Target: putative toxin-antitoxin system toxin component, PIN family, from Bacteroidota (possibly a single domain of the protein)

Target sequence: MKNKFFVFDTNTLISASIAYTSNPKKAVDKARRVGKLLFSNETLNELSLVLMRRKFDKYISLEDRLVYLQRVEKEATIRVTTSNFTDCRDVKDNIFLNLAFDWNAECIISGDTDLLILNPFKEIPIITPTQFLEQYS

Starting minibinder sequence: EEEEEEEEENEEVIRLQKFMIKLYERNPGFREFAPLFLSLMEKAIRKAEANGNTALAEELKKIYQRFRRIIRQQ

Structure prediction before any mutation:
């Protein structure tokens, strides 16, 4: 039986970690219920480094952020990517396109307008957490 | 029951410490976090000692010394 793969951008996953009653959190929880969260080493590394930034000290302790990262890595479906797309204005964001395309993700979930403007990317929807919750209810 | 919960809690603390080492080794971007990771490990040791959890404290000290060796080899 084929699992559905969902790619979340970094900021959506961070938002989900901060506010567990938010649309990002609900979207992540739903994606886990209906399929698998898809990561590459590149997307895991980005999440790990961004979440450790000092600006989050006021909202989540370092220890709790480490616990969150450990759970994400434990539950993640990790895949190696080979594509090298350059479509994103921010070159760092191409890692999400590479991952989603290489492994036939159901969609990319993001609030980033630089990603959203590319929707659909090679027939892969790029949608917000709110749109994801509406479409997969 | 109480022993199983304590063993599971100890294992979770140990796994978190080992996870910090894994992050450090896997990603050069975490090299700047070594002092913070050492501080968290020291705090966990002190907490285990304060709680009388000698077995956990000894295991955490082993992990701490392992990390210090890894840092020095960089």
């Amino acid at each position: 039986m084929k699992n559905k793969f969902f790619v979340f951008d970094t900021n959506t996953l961070i938002s989900a970690s901060i506010a567990y009653t938010s649309n990002p959190k609900k979207a992540v929880d739903k994606a886990r219920r209906v399929g698998k969260l898809l990561f590459s080493n590149e997307t895991l590394n980005e999440l790990s480094l961004v979440l450790m930034r000092r600006k989050f000290d006021k909202y989540i302790s370092l220890e709790d952020r480490l616990v969150y990262l450990q759970r994400v890595e434990k539950e993640a479906t990790i895949r190696v990517t080979t594509s090298n797309f350059t479509d994103c204005r921010d070159v760092k964001d191409n890692i999400f396109l590479n991952l989603a395309f290489d492994w036939n993700a159901e969609c990319i979930i993001s609030g980033d307008t630089d990603l959203l403007i590319l929707n659909p990317f090679k027939e892969i929807p790029i949608i917000t957490p709110t749109q994801f919750l509406e479409q997969y209810s | 029951e109480e022993e199983e919960e304590e063993e599971e809690e100890n294992e979770e603390v140990i796994r978190l410490q080992k996870f910090m080492i894994k992050l450090y080794e896997r990603n050069p971007g975490f090299r700047e976090f070594a002092p913070l990771f050492l501080s968290l490990m020291e705090k966990a040791i002190r907490k285990a000692e304060a709680n009388g959890n000698t077995a956990l404290a000894e295991e955490l000290k082993k992990i701490y010394q392992r990390f210090r060796r890894i840092i020095r080899q960089q």

All structures and effects on binding below are computed by a model rather than measured.

## Variant 1: K22R

In the starting design, the first incumbent, K22 sits on binder helix 1 and forms a salt bridge with target E73. Replacing it with arginine leaves predicted affinity about the same. R22 makes the same bridge, and binder N27 settles against target N45. Either long, positive side chain appears able to pair with this glutamate. The incumbent stays.

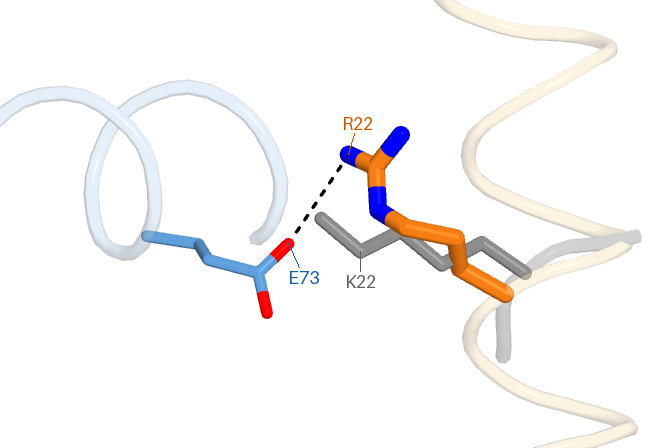
Close-up of K22R with target E73, showing the old side chain in gray, the new one in orange and the target in blue. Here and below, any dashes link polar atoms that lie close in one sampled model; only those that persist from model to model count as bonds in the text.

## Variant 2: G29I+F33I

Both positions are on binder helix 2, where G29 grazes target L49 and F33 rests on target M52. The calculation strongly disfavors the pair. It yields no reliable bound arrangement, so there are no new contacts to read. Branched side chains may crowd the interface or strain the helix, but the two edits cannot be separated.

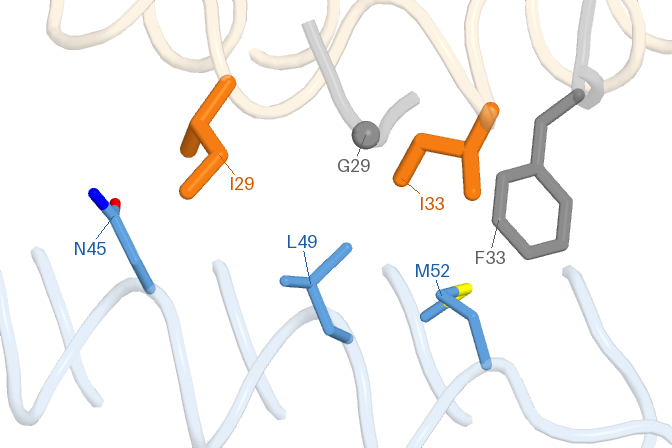
G29I+F33I with target N45, L49 and M52.

## Variant 3: F33Q

This edit swaps the binder ring lying against target M52 for a polar amide. Computed binding is essentially unchanged. Q33 only brushes M52, and the bridge from binder K22 to target E73 also drops out. Neither the ring nor that bridge seems essential in this setting. The starting design remains the incumbent.

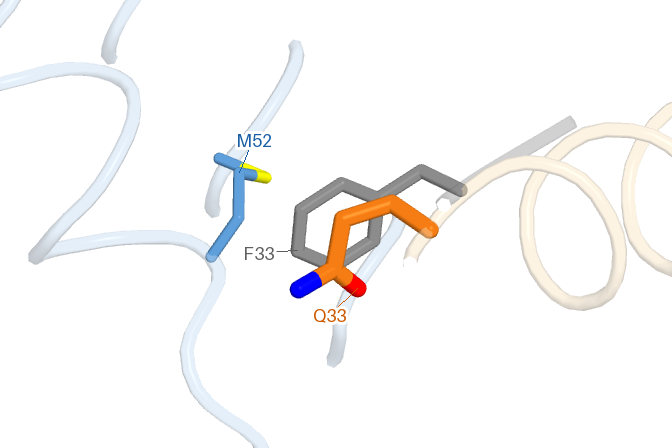
F33Q beside target M52.

## Variant 4: F30L+L60V

F30, on binder helix 2, covers target S48, L49 and M52, while L60, on binder helix 3, has no lasting contact with the target. The calculation is roughly indifferent to the pair, which is not kept. L30 holds L49 and M52 but lets go of S48, and V60 stays off the interface. An aliphatic side chain can apparently serve this largely nonpolar patch in place of a ring.

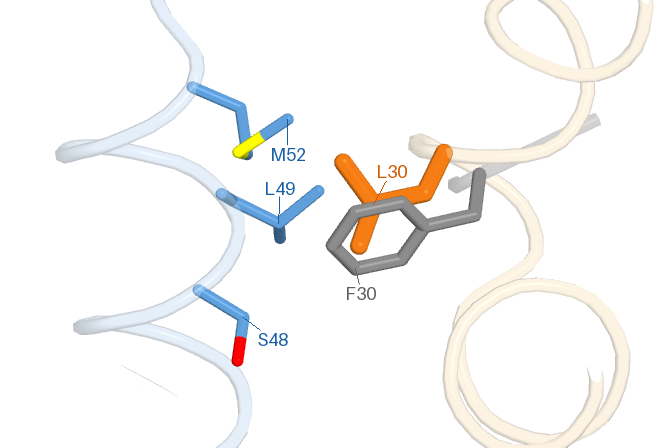
The F30L edit with target S48, L49 and M52.

## Variant 5: F30V

The same binder phenylalanine, over target S48, L49 and M52, now becomes valine. Predicted affinity is lower. V30 only skims S48 and L49 and no longer reaches M52, although binder N27 gains contact with target N45. Valine is probably too short to cover the patch that leucine still largely spans.

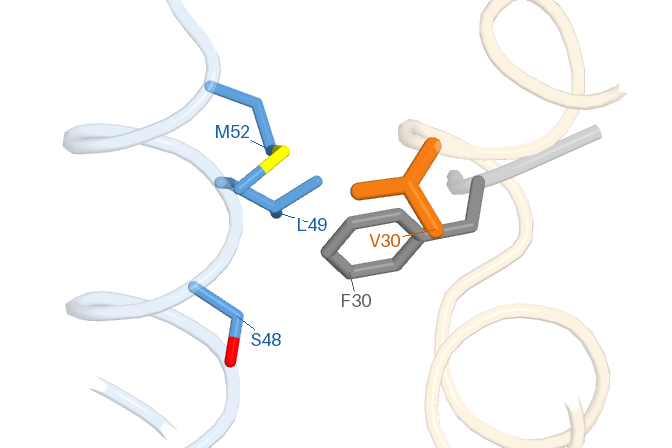
F30V with target S48, L49 and M52.

## Variant 6: N27F

N27 lies in the loop between binder helices 1 and 2, in only marginal contact with target N45 and L49. With phenylalanine here, computed binding goes up. F27 lies against target L44 and N45, and neighboring binder R26 gains a hydrogen bond to target N41. The larger nonpolar side chain likely buries surface that asparagine left open, and may also steady the end of helix 1. This variant becomes the incumbent.

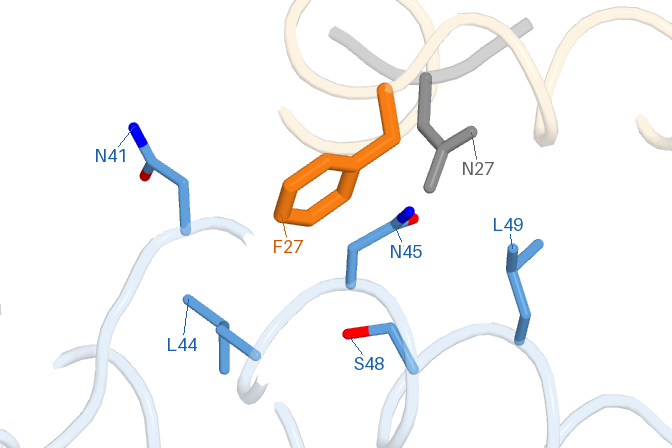
N27F among target N41, L44, N45, S48 and L49.

## Variant 7: F19W+F33Y

In the incumbent, F19 on binder helix 1 contacts target L69, Q70 and E73, and binder F33 contacts target M52. Predicted affinity is much lower with both rings altered. W19 lies against target L66, L69 and Q70 and hydrogen bonds to E73, while Y33 stays on M52. These plausible contacts do not explain the drop, and either edit could be responsible.

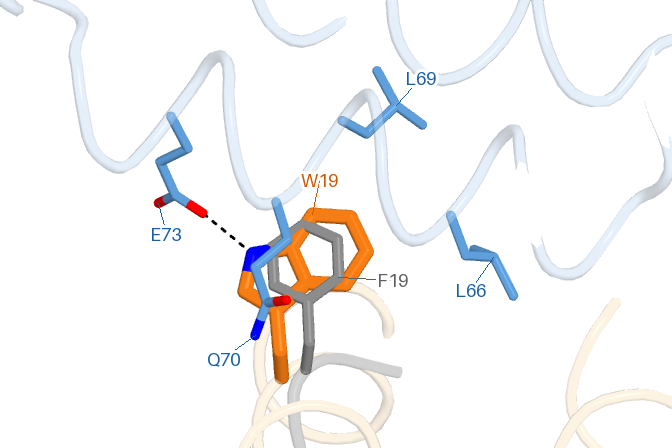
The F19W edit with target L66, L69, Q70 and E73.

## Variant 8: F27I

The binder's loop phenylalanine, against target L44 and N45, is exchanged for isoleucine. The calculation rates the two about equally. I27 contacts target N45 and L49 instead, and binder R26 moves its hydrogen bond from target N41 to N45. A branched hydrophobic side chain seems to find a comparable fit on a slightly different footprint. The incumbent keeps F27.

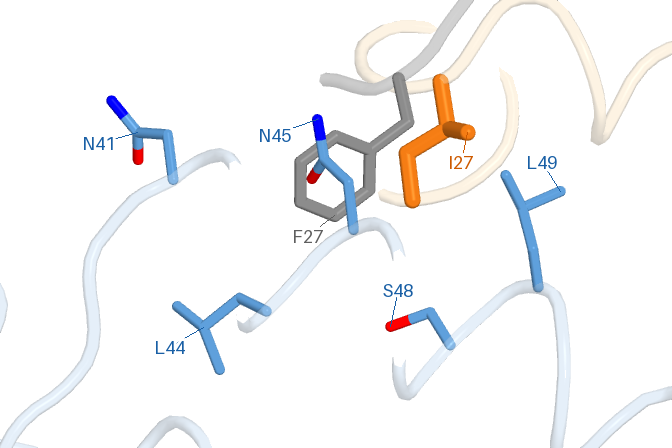
F27I among target N41, L44, N45, S48 and L49.

## Variant 9: F27L+F37W

Binder F27 meets target L44 and N45, and F37 on binder helix 2 meets target M52 and L66. Computed binding falls sharply, and the model cannot place the binder with confidence. Tryptophan may be too bulky between M52 and L66, or leucine may fit the loop site poorly. Neither edit is tested alone.

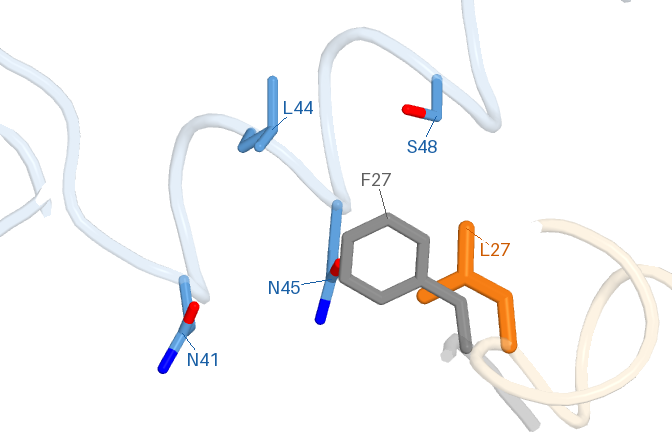
The F27L edit with target N41, L44, N45 and S48.

## Variant 10: K43F

In the incumbent, K43 on binder helix 2 forms a salt bridge with target E63. Phenylalanine at this position is heavily disfavored by the calculation. F43 makes no sustained contact with the target, and binder L40 loses its contact with E63 too. A nonpolar ring offers little to a carboxylate and may disturb how this part of the helix sits, so the cost need not come from the bridge alone.

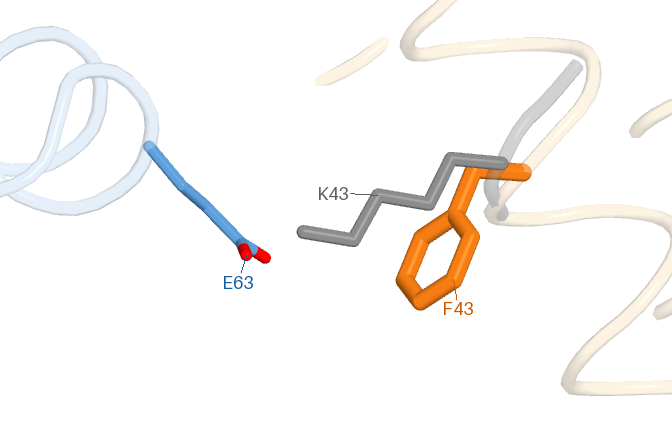
K43F with target E63.

## Variant 11: K22D+F33W

Binder K22 pairs with target E73, and binder F33 leans on target M52. Predicted affinity is far lower for this combination, and no dependable complex emerges. Aspartate would put a negative charge near E73, while tryptophan adds bulk by M52. Repulsion and crowding are both reasonable guesses, but their shares are unknown.

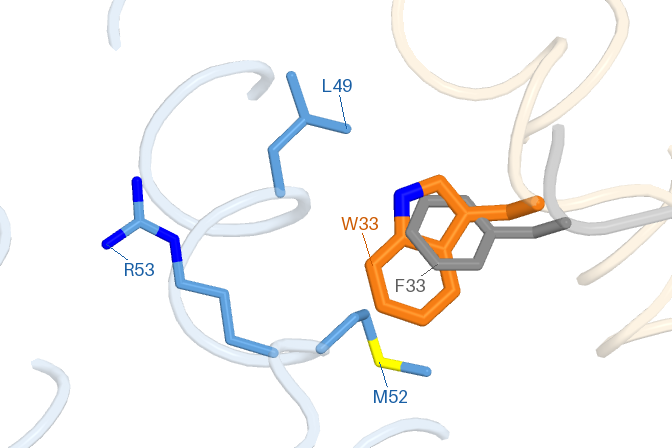
The F33W edit with target L49, M52 and R53.

## Variant 12: R26N

R26, at the end of binder helix 1, hydrogen bonds to target N41 and forms a salt bridge with target E73. Computed binding goes down steeply with asparagine. N26 has no stable hold on the target. Further away, binder R15 loses its backbone hydrogen bond to target Q70, and binder F37 leaves target M52. Asparagine lacks arginine's reach and charge, and the distant losses suggest that R26 helps seat the whole binder.

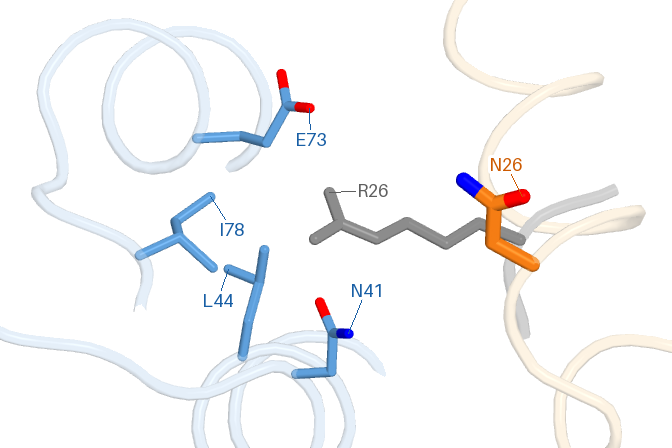
R26N with target N41, L44, E73 and I78.

## Variant 13: F19A

This edit cuts the binder ring that contacts target L69, Q70 and E73 back to a methyl group. The calculation disfavors it by a wide margin and finds no trustworthy binding position. As a single edit, it points to F19 as an anchor. The ring probably buries L69 and the nonpolar stems of Q70 and E73, which alanine cannot cover.

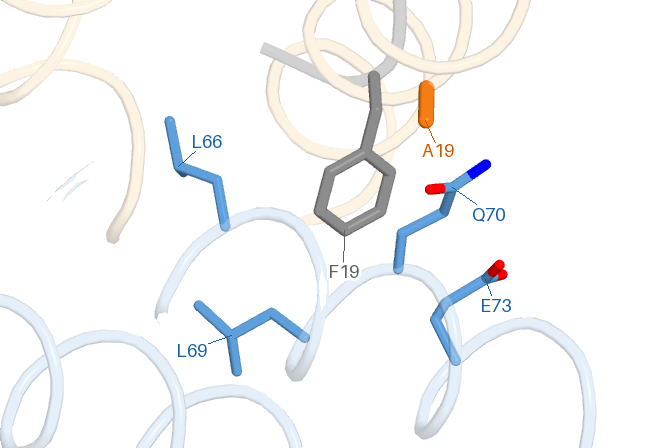
F19A with target L66, L69, Q70 and E73.

## Variant 14: L23I+R26F

On binder helix 1, L23 lightly contacts target S48 and L66, and R26 links target N41 and E73. The result is a much lower predicted affinity. I23 just reaches L66, and F26 makes no persistent target contact. Losing the arginine's polar interactions is a likely cause, in line with R26N, though L23I may contribute.

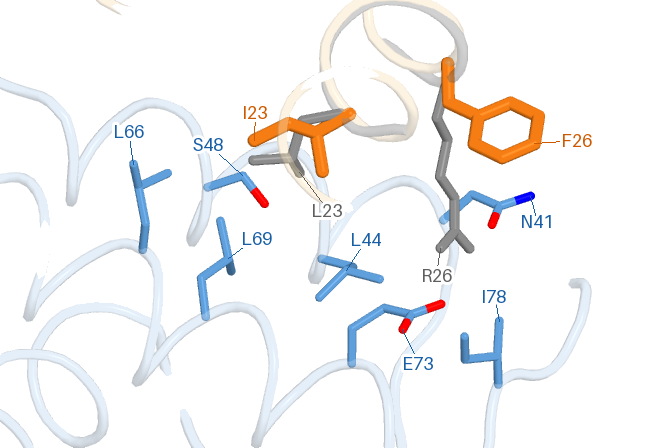
L23I+R26F with target N41, L44, S48, L66, L69, E73 and I78.

## Variant 15: R15E+F30I

R15, on binder helix 1, makes a backbone hydrogen bond to target Q70, and binder F30 covers target S48, L49 and M52. This pair is favored by the calculation. E15 retains the backbone bond despite the charge reversal, and I30 retains the same partners as F30. Binder L23 now contacts target L69 and binder F27 adds target S48, while the bridge from binder K43 to target E63 disappears.

Isoleucine may cover the patch while letting its neighbors sit closer, but the gain cannot be assigned to either edit. The K43 bridge is evidently dispensable here, which suggests that K43F does more than break it. The variant, carrying N27F+R15E+F30I, is the new incumbent.

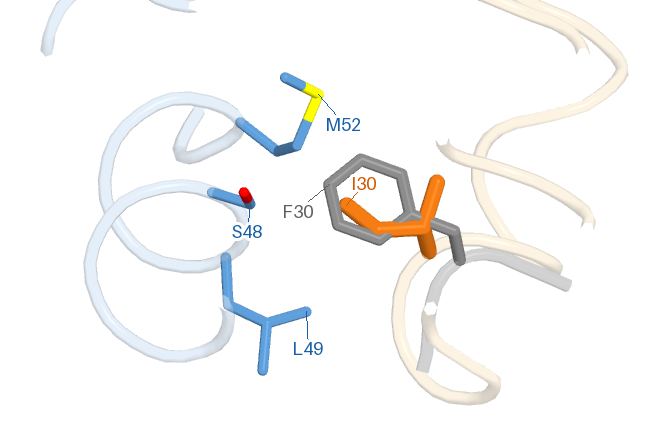
The F30I edit with target S48, L49 and M52.

## Variant 16: R26Q+I30H

Binder R26 engages target N41 and E73, and binder I30 sits on target S48, L49 and M52. Computed binding drops a long way. Q26 makes only glancing contact with E73, and H30 keeps S48 and L49 but not M52. Binder F27 also loses target S48, and binder L40 loses target E63. Removing the charge at 26 and placing a polar ring on a mostly nonpolar patch could each be costly.

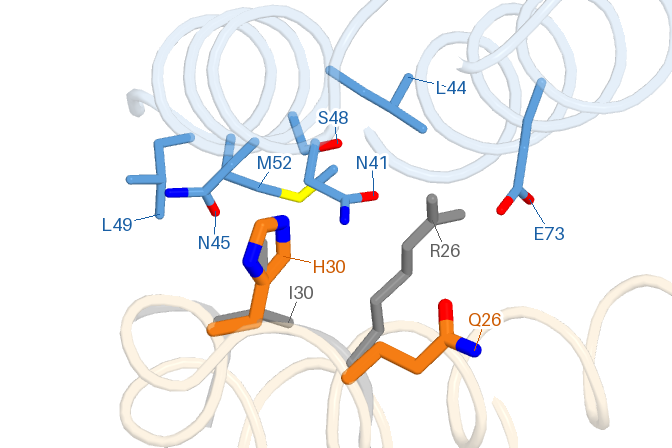
R26Q+I30H with target N41, L44, N45, S48, L49, M52 and E73.

## Variant 17: F27M

In the incumbent, binder F27 spans target L44, N45 and S48. Methionine gives a far lower predicted affinity. M27 keeps N45 and S48 but misses L44, binder L23 leaves target L69, and binder R26 loses its hydrogen bond to target N41. F27I also gives up L44 and N41 in the earlier background at no clear cost, so those losses are an incomplete explanation. Flexible methionine may brace the loop less well than a ring or a branched side chain.

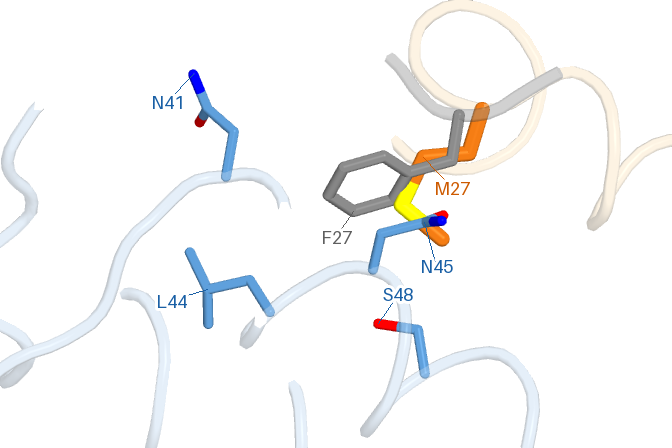
F27M with target N41, L44, N45 and S48.

## Variant 18: V13K

V13, on binder helix 1, has no regular contact with the target. Computed binding holds about level with lysine. K13 does not engage the target either, which probably explains why the added charge matters little. The incumbent is unchanged.

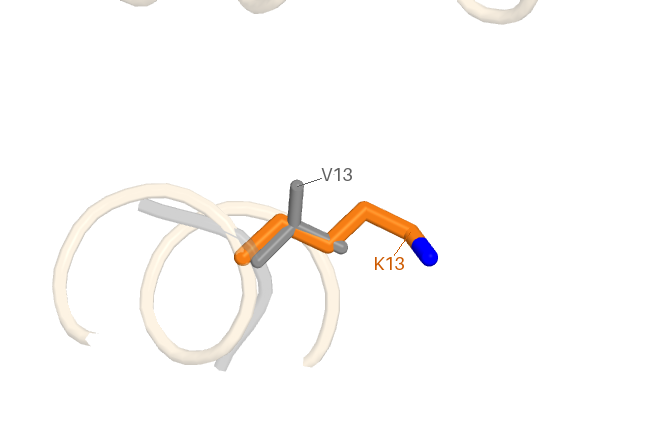
Close-up of V13K, with no target residue near enough to be drawn.

## Final design

The best design is variant 15, which carries R15E+N27F+F30I. Its predicted affinity is much higher than that of the starting design, and its interface is modelled with confidence.

Final sequence: EEEEEEEEENEEVIELQKFMIKLYERFPGIREFAPLFLSLMEKAIRKAEANGNTALAEELKKIYQRFRRIIRQQ

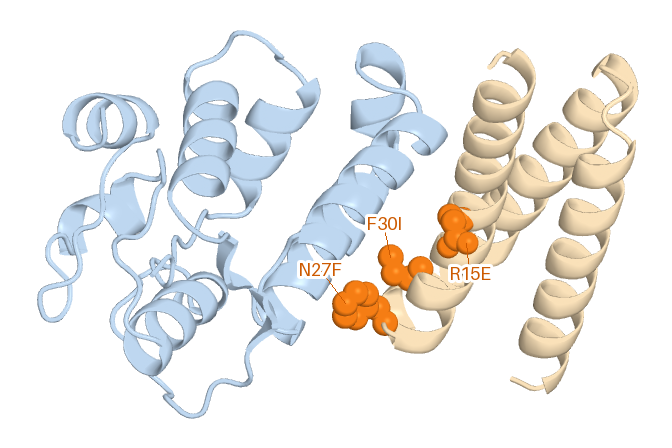
The whole final complex, with the target in pale blue, the binder in pale orange and the side chains that differ from the start as orange spheres.

## What the predictions favor

The predictions favor a binder that lays two helices and their connecting loop across the target's helical face, with a hydrophobic center and a positive edge toward target E73. The clearest requirements are binder F19, over target L69, Q70 and E73, and binder R26, reaching target N41 and E73. Shrinking F19 to alanine is strongly disfavored, as is every variant that replaces R26. Binder position 22 accepts lysine or arginine beside E73.

At binder loop position 27, the calculation prefers phenylalanine against target L44, N45 and S48. Isoleucine is comparable where tested, asparagine is predicted to be weaker, and methionine is best avoided. Binder position 30 needs enough nonpolar reach to cover target L49 and M52. Phenylalanine, isoleucine and leucine all appear to serve, whereas valine falls short.

Binder L16, M20, L23, L36, F37 and L40 complete the hydrophobic surface over target M52, L62, L66, V67 and L69, though none is tested alone. Binder position 15 bonds through the backbone with either arginine or glutamate, position 13 tolerates lysine, and position 33 tolerates glutamine. Phenylalanine at binder position 43, near target E63, is strongly disfavored. So is every variant that enlarges a ring at binder position 19, 33 or 37, although each carries a second edit, which makes extra bulk there a caution rather than an established rule.